Biochemist: The target is from general transcription factor II-I repeat domain-containing protein 1: GSSGSSGLREQVQDLFNKKYGEALGIKYPVQVPYKRIKSNPGSVIIEGLPPGIPFRKPCTFGSQNLERILAVADKIKFTVTRPFQGLIPKPDESGPSSG

The starting binder is an antibody Fv: VH: EVQLVESGGGLVQPGGSLRLSCAASGYNIRKHFMNWVRQAPGKGLEWVGRIHASNKLIQYSGKFKGRFTISADTSKNTAYLQMNSLRAEDTAVYYCAREMTASKDDDEVWGQGTLVTVSS VL: DIQMTQSPSSLSASVGDRVTITCRSSQSLRLSYGYVLLEWYQQKPGKAPKLLIYKADTLQSGVPSRFSGSGSGTDFTLTISSLQPEDFATYYCFQDLRLPPTFGQGTKVEIK

Modelled complex:
Amino acid sequence: GSSGSSGLREQVQDLFNKKYGEALGIKYPVQVPYKRIKSNPGSVIIEGLPPGIPFRKPCTFGSQNLERILAVADKIKFTVTRPFQGLIPKPDESGPSSG
Amino acid sequence: EVQLVESGGGLVQPGGSLRLSCAASGYNIRKHFMNWVRQAPGKGLEWVGRIHASNKLIQYSGKFKGRFTISADTSKNTAYLQMNSLRAEDTAVYYCAREMTASKDDDEVWGQGTLVTVSS
Amino acid sequence: DIQMTQSPSSLSASVGDRVTITCRSSQSLRLSYGYVLLEWYQQKPGKAPKLLIYKADTLQSGVPSRFSGSGSGTDFTLTISSLQPEDFATYYCFQDLRLPPTFGQGTKVEIK
């Protein structure tokens, strides 16, 4: 069912955000800026993904690829060669405040 | 071994200026937030601000913005707190602290503190 | 700014007692990502603060297991299950979810 794939997507999303935050040298996960990385090749280097799996938003993968990514979580490494300005949210600025 | 050593504290008259240094060893300061935290005698802890040099991010408590400026010189592995227009209420021990990251090897580290006394 | 209010402001207890310190934030510290950036610090006289607990409930490496943290939202607790003589100190909670990060006013624990 969709709940299995949805849970796996969330886990991989959390994993990537954690690895990105680590690469930026901060104490919390940071949302990966997929569009900016795509537009700036080499700005963030991702290593340790399973063979044949490109770096993409987790929502674009099926459950089999999501499971393969999670199986090698400890091998995945992000390296930030040139950080994007303005992408790390200030802790207080964006509480969910709609409504 | 990661170590932080603050220096530059001392006695200064109201309205004066002082620059504190936080010299780091055992890691590269550009890769972590460096926080400044102060503590007035007999009082609690108060966050002043922080800098992440590689991310080019500097954040301040609004209480000190405009009088205090945080910077870093990565070639000297040193962070700075420039304090201007000092007031008696700025009398405190000033600490620098390397913020932890999500990595297991990046524990939080504090310096010993340096005392700033603002008095006539 | 988020106010962090600790209770009690001070306490005296005997070695072996269970000690509970509470911290209340003026706003919820819950992020939309499920993260809580709430920390507990210990400070002994003349020394720099030492991190004990991060993410509200996670023990820092090297910190004795008699220390534990709990809570979410606005109410948080630091517990020392069996107070030891070396636990005489002032304890601070600290939020880093919203700028500016803020400390509680502190709780002084005195050993009888």

Where do they meet?

Structural biologist: Mainly at the target's helix ending near Leu24 and the following loop through Pro29, with more contacts around Ile88 to Asp92. Target Lys27 pairs with the binder's LC Glu39 and LC Asp96. HC and LC mark the binder's heavy and light chains, each numbered sequentially; residues without a prefix are the target's. Every structure and binding outcome here is computed, not measured. Each round modifies the parent, the best design so far.

Biochemist: HC Ala102 in CDR-H3 rests against Glu22 and shares a backbone hydrogen bond with Ile26. True or false: HC Ala102Ile weakens predicted binding.

Structural biologist: False, it is predicted to be much stronger, and this becomes the parent. Isoleucine keeps both contacts and adds Lys18, Gly21, Lys27, Tyr28 and Pro29. It probably fills a space between helix and loop that alanine leaves open.

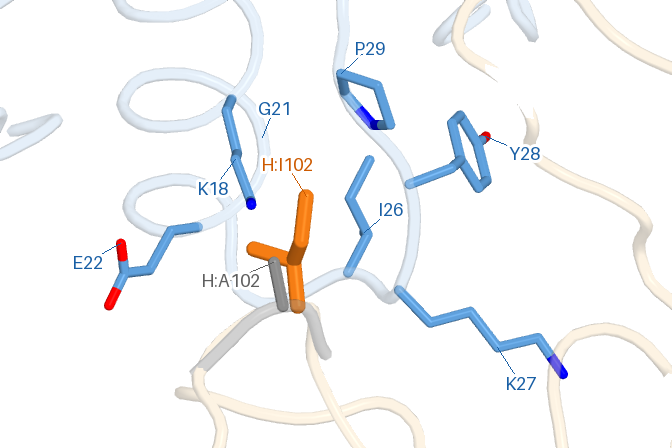
HC Ala102Ile beside Lys18, Glu22 and Ile26 to Pro29, with the old side chain gray, the new one orange and target residues blue. In every panel, a dashed line is a polar contact in that particular model; the text goes by what most predictions agree on, which may be fewer bonds.

Biochemist: LC Tyr33 in CDR-L1 touches Asp14 and Pro29 and hydrogen-bonds to Asn17. Tighter or looser after LC Tyr33Arg?

Structural biologist: Tighter in the model, so it carries forward. Arginine forms salt bridges with Glu10 and Asp14, and a positive charge may suit that acidic helix face.

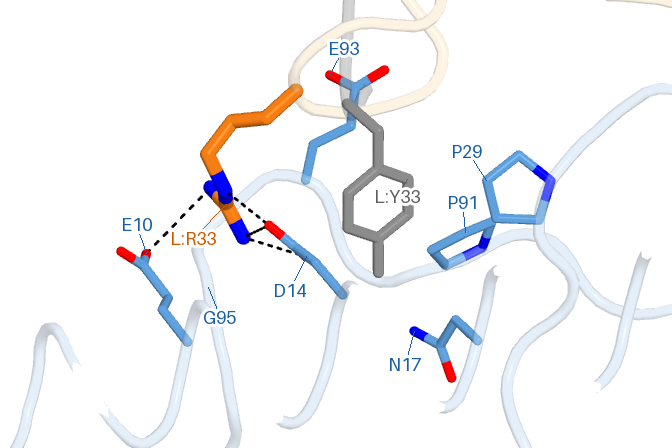
LC Tyr33Arg with Glu10, Asp14, Asn17 and Pro29.

Biochemist: HC Phe33 contacts Ile26, HC Ser103 hydrogen-bonds to Glu22, and LC Tyr35 lies against Tyr28 and Pro29. Which way does HC Phe33Tyr + HC Ser103Thr + LC Tyr35Asp move binding, if at all?

Structural biologist: Downward, by prediction. Both HC positions keep their contacts, but the aspartate only grazes Pro29. Lost ring packing is a plausible cause, though no swap is isolated.

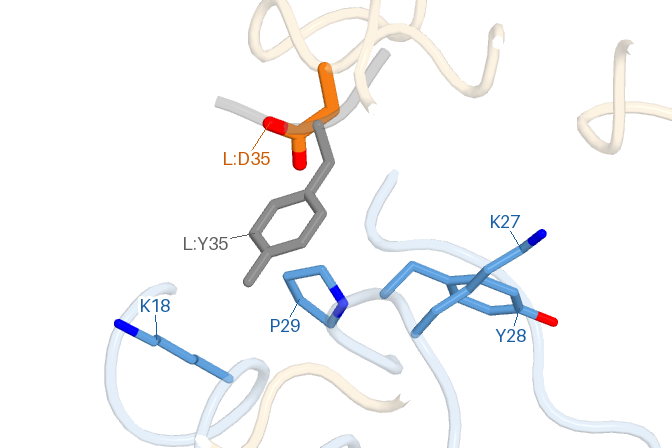
LC Tyr35Asp with Tyr28 and Pro29.

Biochemist: LC Asp96 in CDR-L3 is salt-bridged to Lys27. Any binding penalty from LC Asp96Trp?

Structural biologist: Yes, a large predicted penalty. The tryptophan cannot be placed with confidence. Presumably a bulky neutral ring is a poor substitute for the lysine's charge partner.

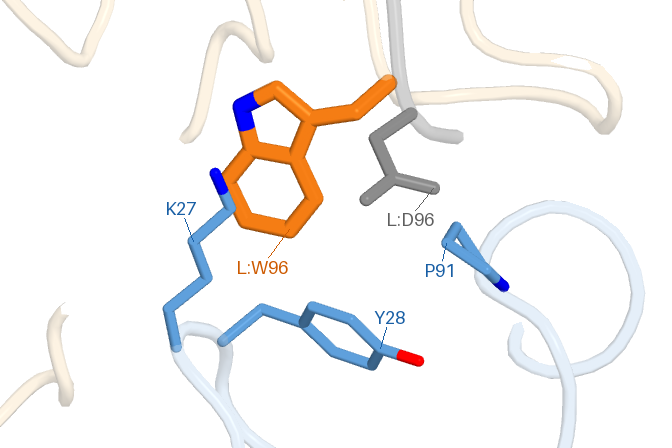
LC Asp96Trp with Lys27, Tyr28 and Pro91.

Biochemist: HC Ser103 still bonds to Glu22, LC Tyr35 covers Tyr28 and Pro29, and LC Arg98 brushes Lys90. Is HC Ser103Tyr + LC Tyr35Phe + LC Arg98Met beneficial?

Structural biologist: No, it is predicted to be very detrimental. Phenylalanine keeps its packing and methionine finds no stable partner. The new tyrosine touches Glu22 without the hydrogen bond, and HC Ile102 loses Gly21. Crowding is possible, but the blame can't be assigned.

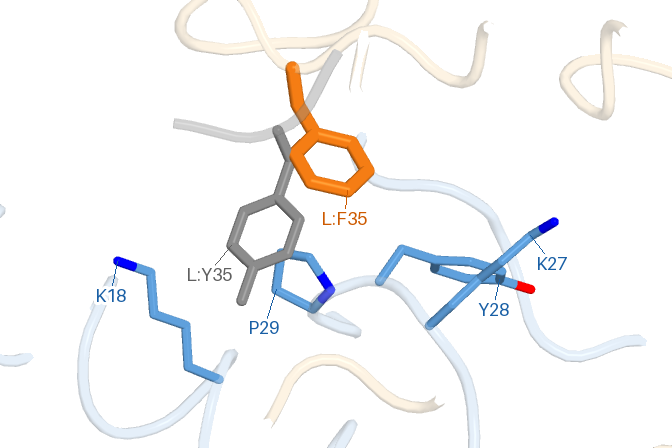
LC Tyr35Phe with Tyr28 and Pro29.

Biochemist: HC Ile102 spans the helix and loop. True or false: HC Ile102Val strengthens predicted binding.

Structural biologist: False; modelled binding gets far weaker. Valine keeps the backbone bond but loses Gly21, Tyr28 and Pro29. With one carbon fewer, it seems too short for the space.

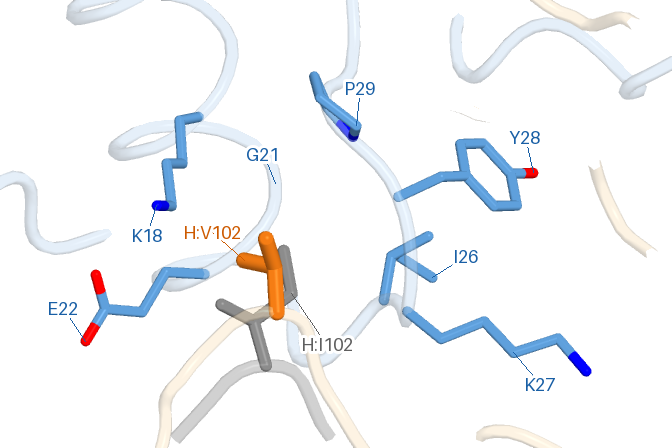
HC Ile102Val with Gly21, Ile26, Tyr28 and Pro29.

Biochemist: HC Lys56 in CDR-H2 has no lasting target contact. True or false: HC Lys56Gly weakens predicted binding.

Structural biologist: False; the prediction barely shifts, and the parent stays. Glycine makes no lasting contact either, so the side chain appears dispensable.

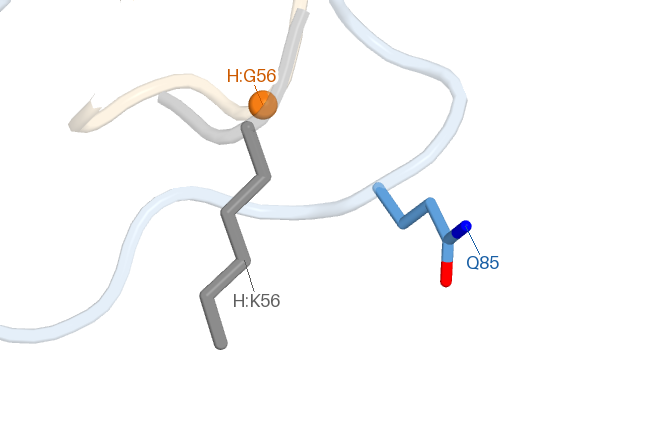
HC Lys56Gly near Gln85.

Biochemist: Nearby HC Ser54 just skims Pro83. Tighter or looser with HC Ser54Lys?

Structural biologist: Neither, really, in the model. Lysine reaches Val80 and hydrogen-bonds to its backbone, but ordering a flexible side chain may cost what that contact earns.

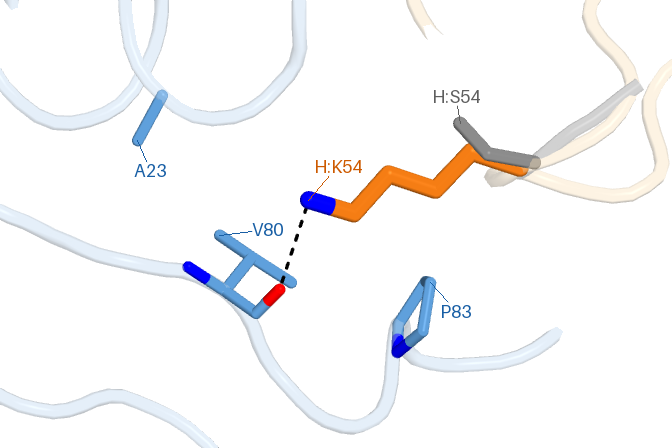
HC Ser54Lys with Ala23, Val80 and Pro83.

Biochemist: LC Leu37 in CDR-L1 leans on Tyr28. In what direction, if any, does LC Leu37Phe move binding?

Structural biologist: None; predicted binding stays put. The ring adds Lys90 and Pro91, while LC Leu31 loses Tyr28, so the changes may cancel.

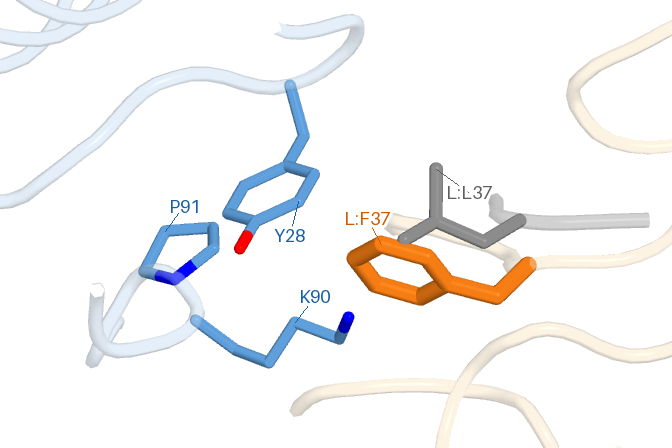
LC Leu37Phe with Tyr28, Lys90 and Pro91.

Biochemist: LC Arg33 bridges to Glu10 and Asp14. Any penalty from LC Arg33Lys?

Structural biologist: None predicted, and no bonus either, although lysine holds no steady contact. So those salt bridges don't explain the earlier gain. General positive charge, or simply removing the tyrosine, might. Arginine stays.

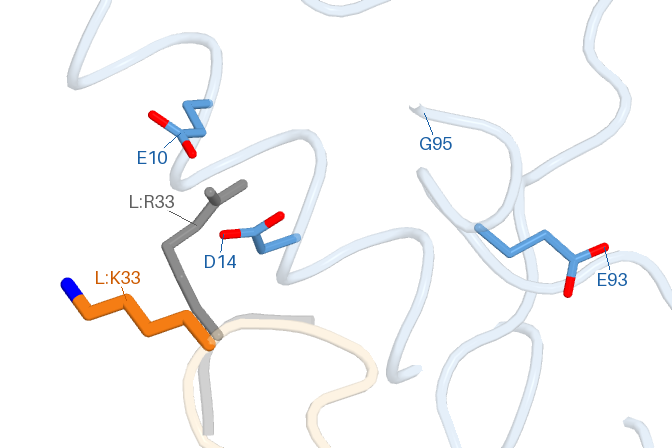
LC Arg33Lys with Glu10 and Asp14.

Biochemist: HC Asn55 in CDR-H2 hydrogen-bonds to the Leu24 backbone, HC Ile102 spans helix and loop, and LC Leu37 meets Tyr28. Does HC Asn55Ala + HC Ile102Val + LC Leu37Phe help?

Structural biologist: No, it is computed to be strongly detrimental. Alanine trades the bond for contact with Ile88, valine misses Pro29, phenylalanine adds Pro91, and HC His52 loses its bond to Gly25. Valine alone is costly and phenylalanine alone neutral, so valine is the likeliest cause.

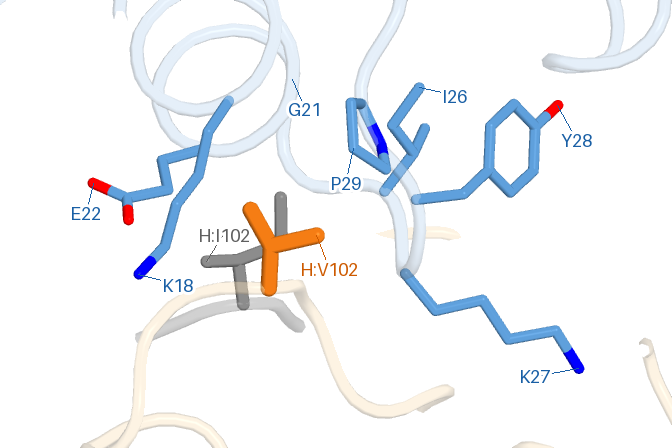
HC Ile102Val, one of this round's swaps, with Lys18, Tyr28 and Pro29.

Biochemist: HC Asn55 has its Leu24 bond, HC Leu57 touches Ile88, and LC Leu31 contacts Tyr28, Lys90 and Pro91. True or false: HC Asn55Leu + HC Leu57Ile + LC Leu31Tyr strengthens predicted binding.

Structural biologist: True, modelled binding improves, giving a new parent. HC Leu55 nestles among the nonpolar Leu24, Ile26, Pro83 and Leu87, and HC Ile57 meets Pro89. LC Tyr31 sits against Tyr28, Pro29 and Lys90 and hydrogen-bonds to the backbones of Pro29 and Pro89. LC Arg33 loses its Glu10 bridge. The new packing and bonds could both help, but the credit belongs to the set.

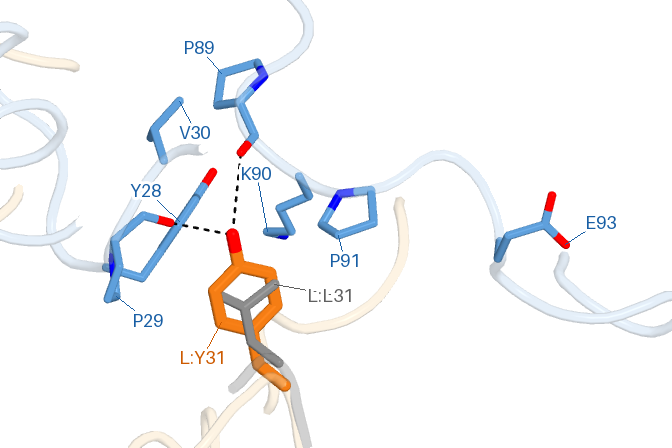
LC Leu31Tyr with Tyr28, Pro29, Pro89 and Lys90.

Biochemist: LC Asp96 now pairs with both Lys27 and Lys90. True or false: LC Asp96Gly weakens predicted binding.

Structural biologist: True, it is predicted to weaken. Glycine keeps no firm contact. Since both a tiny and a huge replacement cost something, the carboxylate itself probably matters.

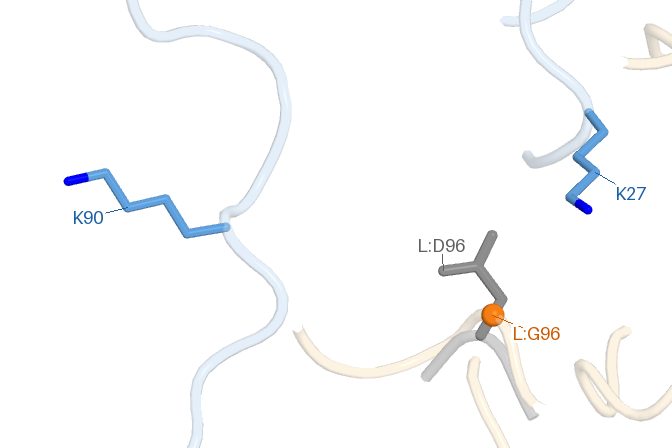
LC Asp96Gly with Lys27 and Lys90.

Biochemist: HC Leu55 occupies the nonpolar patch, LC Tyr31 bonds to Pro29 and Pro89, and LC Arg98 grazes Lys90. Tighter or looser after HC Leu55Tyr + LC Tyr31Pro + LC Arg98Ser?

Structural biologist: Much looser in the prediction, and the binder shifts on the target. The new tyrosine bonds to the Leu24 backbone but loses Ile26 and Leu87. Proline touches Pro91 and Asp92 without either hydrogen bond, and serine has no steady partner. Disturbing two contact patches together may be responsible.

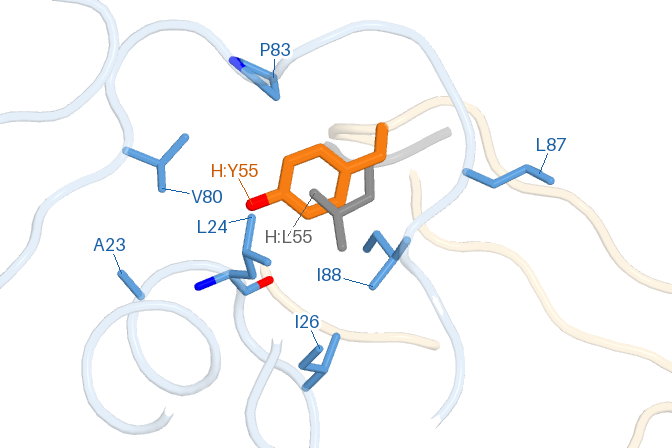
HC Leu55Tyr with Leu24, Ile26, Pro83, Leu87 and Ile88.

Biochemist: LC Ser32 in CDR-L1 hardly reaches Pro29. Which way, if any, does LC Ser32Thr move binding?

Structural biologist: No direction, in the model. Threonine settles against Pro29 and LC Arg33 regains Glu10, but these additions seem too minor to matter.

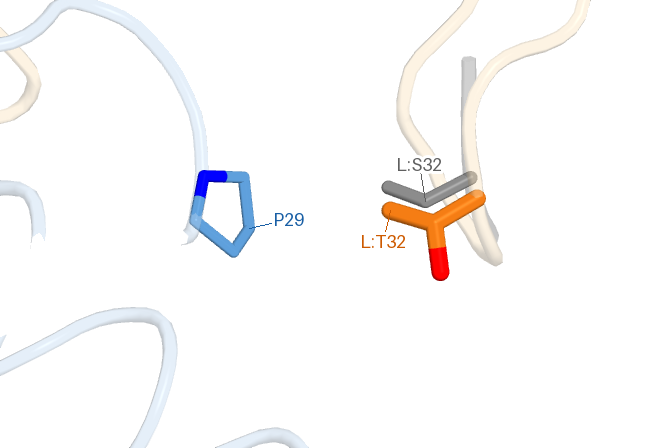
LC Ser32Thr beside Pro29.

Biochemist: HC Ile102 has the same contacts in the current parent. Any penalty from HC Ile102Val here?

Structural biologist: Yes, a clear predicted penalty, though smaller than before. Valine keeps Tyr28 this time but loses Gly21 and Pro29, again suggesting too little reach.

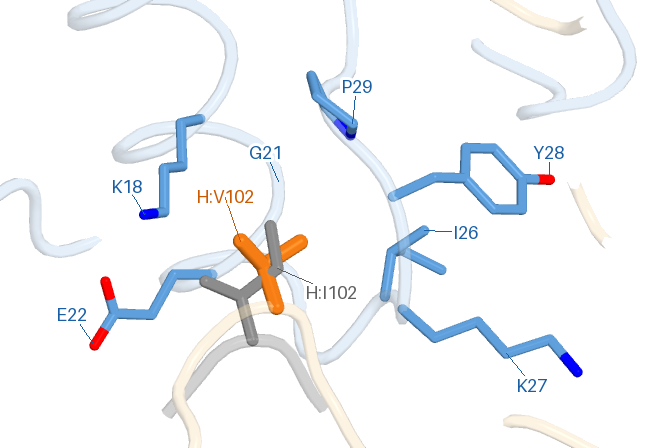
HC Ile102Val with Gly21, Tyr28 and Pro29.

Biochemist: HC Leu55 and HC Ile102 are well surrounded, while LC Arg98 only brushes Lys90. Is HC Leu55Met + HC Ile102Met + LC Arg98His beneficial?

Structural biologist: No, it is predicted to be detrimental. HC Met102 keeps all of isoleucine's partners and histidine bonds to Asp92, but HC Met55 loses Ile26 and Leu87, and LC Leu97 loses its backbone bond to Lys90. Those losses or methionine's flexibility could explain it; the swaps can't be separated.

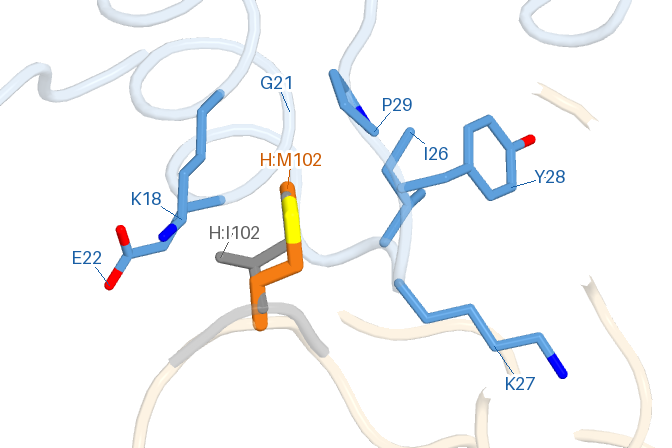
HC Ile102Met with Lys18, Glu22, Tyr28 and Pro29.

Biochemist: HC Lys31 in CDR-H1 skims Leu24 and Gly25. True or false: HC Lys31Arg strengthens predicted binding.

Structural biologist: False; the prediction is essentially unchanged. Arginine keeps the charge and the same glancing contacts, so there seems little to gain.

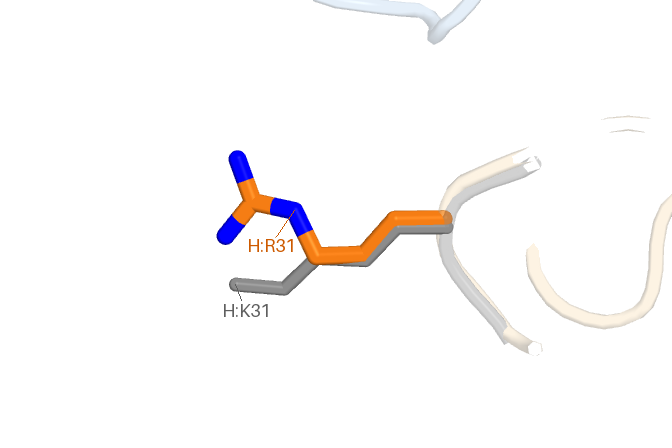
HC Lys31Arg, with no target residue near enough to draw.

Biochemist: Which design comes out best?

Structural biologist: The one with HC Asn55Leu + HC Leu57Ile + HC Ala102Ile + LC Leu31Tyr + LC Tyr33Arg. It has a confidently modelled interface and is predicted to bind far better than the start: VH: EVQLVESGGGLVQPGGSLRLSCAASGYNIRKHFMNWVRQAPGKGLEWVGRIHASLKIIQYSGKFKGRFTISADTSKNTAYLQMNSLRAEDTAVYYCAREMTISKDDDEVWGQGTLVTVSS VL: DIQMTQSPSSLSASVGDRVTITCRSSQSLRYSRGYVLLEWYQQKPGKAPKLLIYKADTLQSGVPSRFSGSGSGTDFTLTISSLQPEDFATYYCFQDLRLPPTFGQGTKVEIK

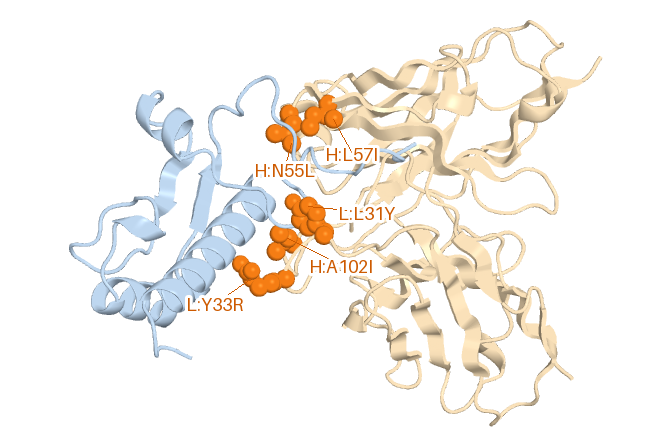
The whole final complex, with the target pale blue, the binder pale orange and side chains changed from the start as orange spheres.

Biochemist: So what does this target want from a binder?

Structural biologist: The predictions most clearly favor isoleucine at HC 102, filling the space between helix and loop, and aspartate at LC 96, facing Lys27 and Lys90, with LC Glu39 also pairing with Lys27. As a set, they favor leucine at HC 55 on the nonpolar patch, isoleucine at HC 57 by Pro89, and tyrosine at LC 31 bonding to the target's backbone. Arginine and lysine do about equally well at LC 33, near the acidic helix.

They argue against shortening HC 102 or removing the acid at LC 96 and, less certainly, against bulk at HC 103 or losing the ring at LC 35. Extra contacts at the edges, such as HC 54 or LC 32, bring no predicted gain.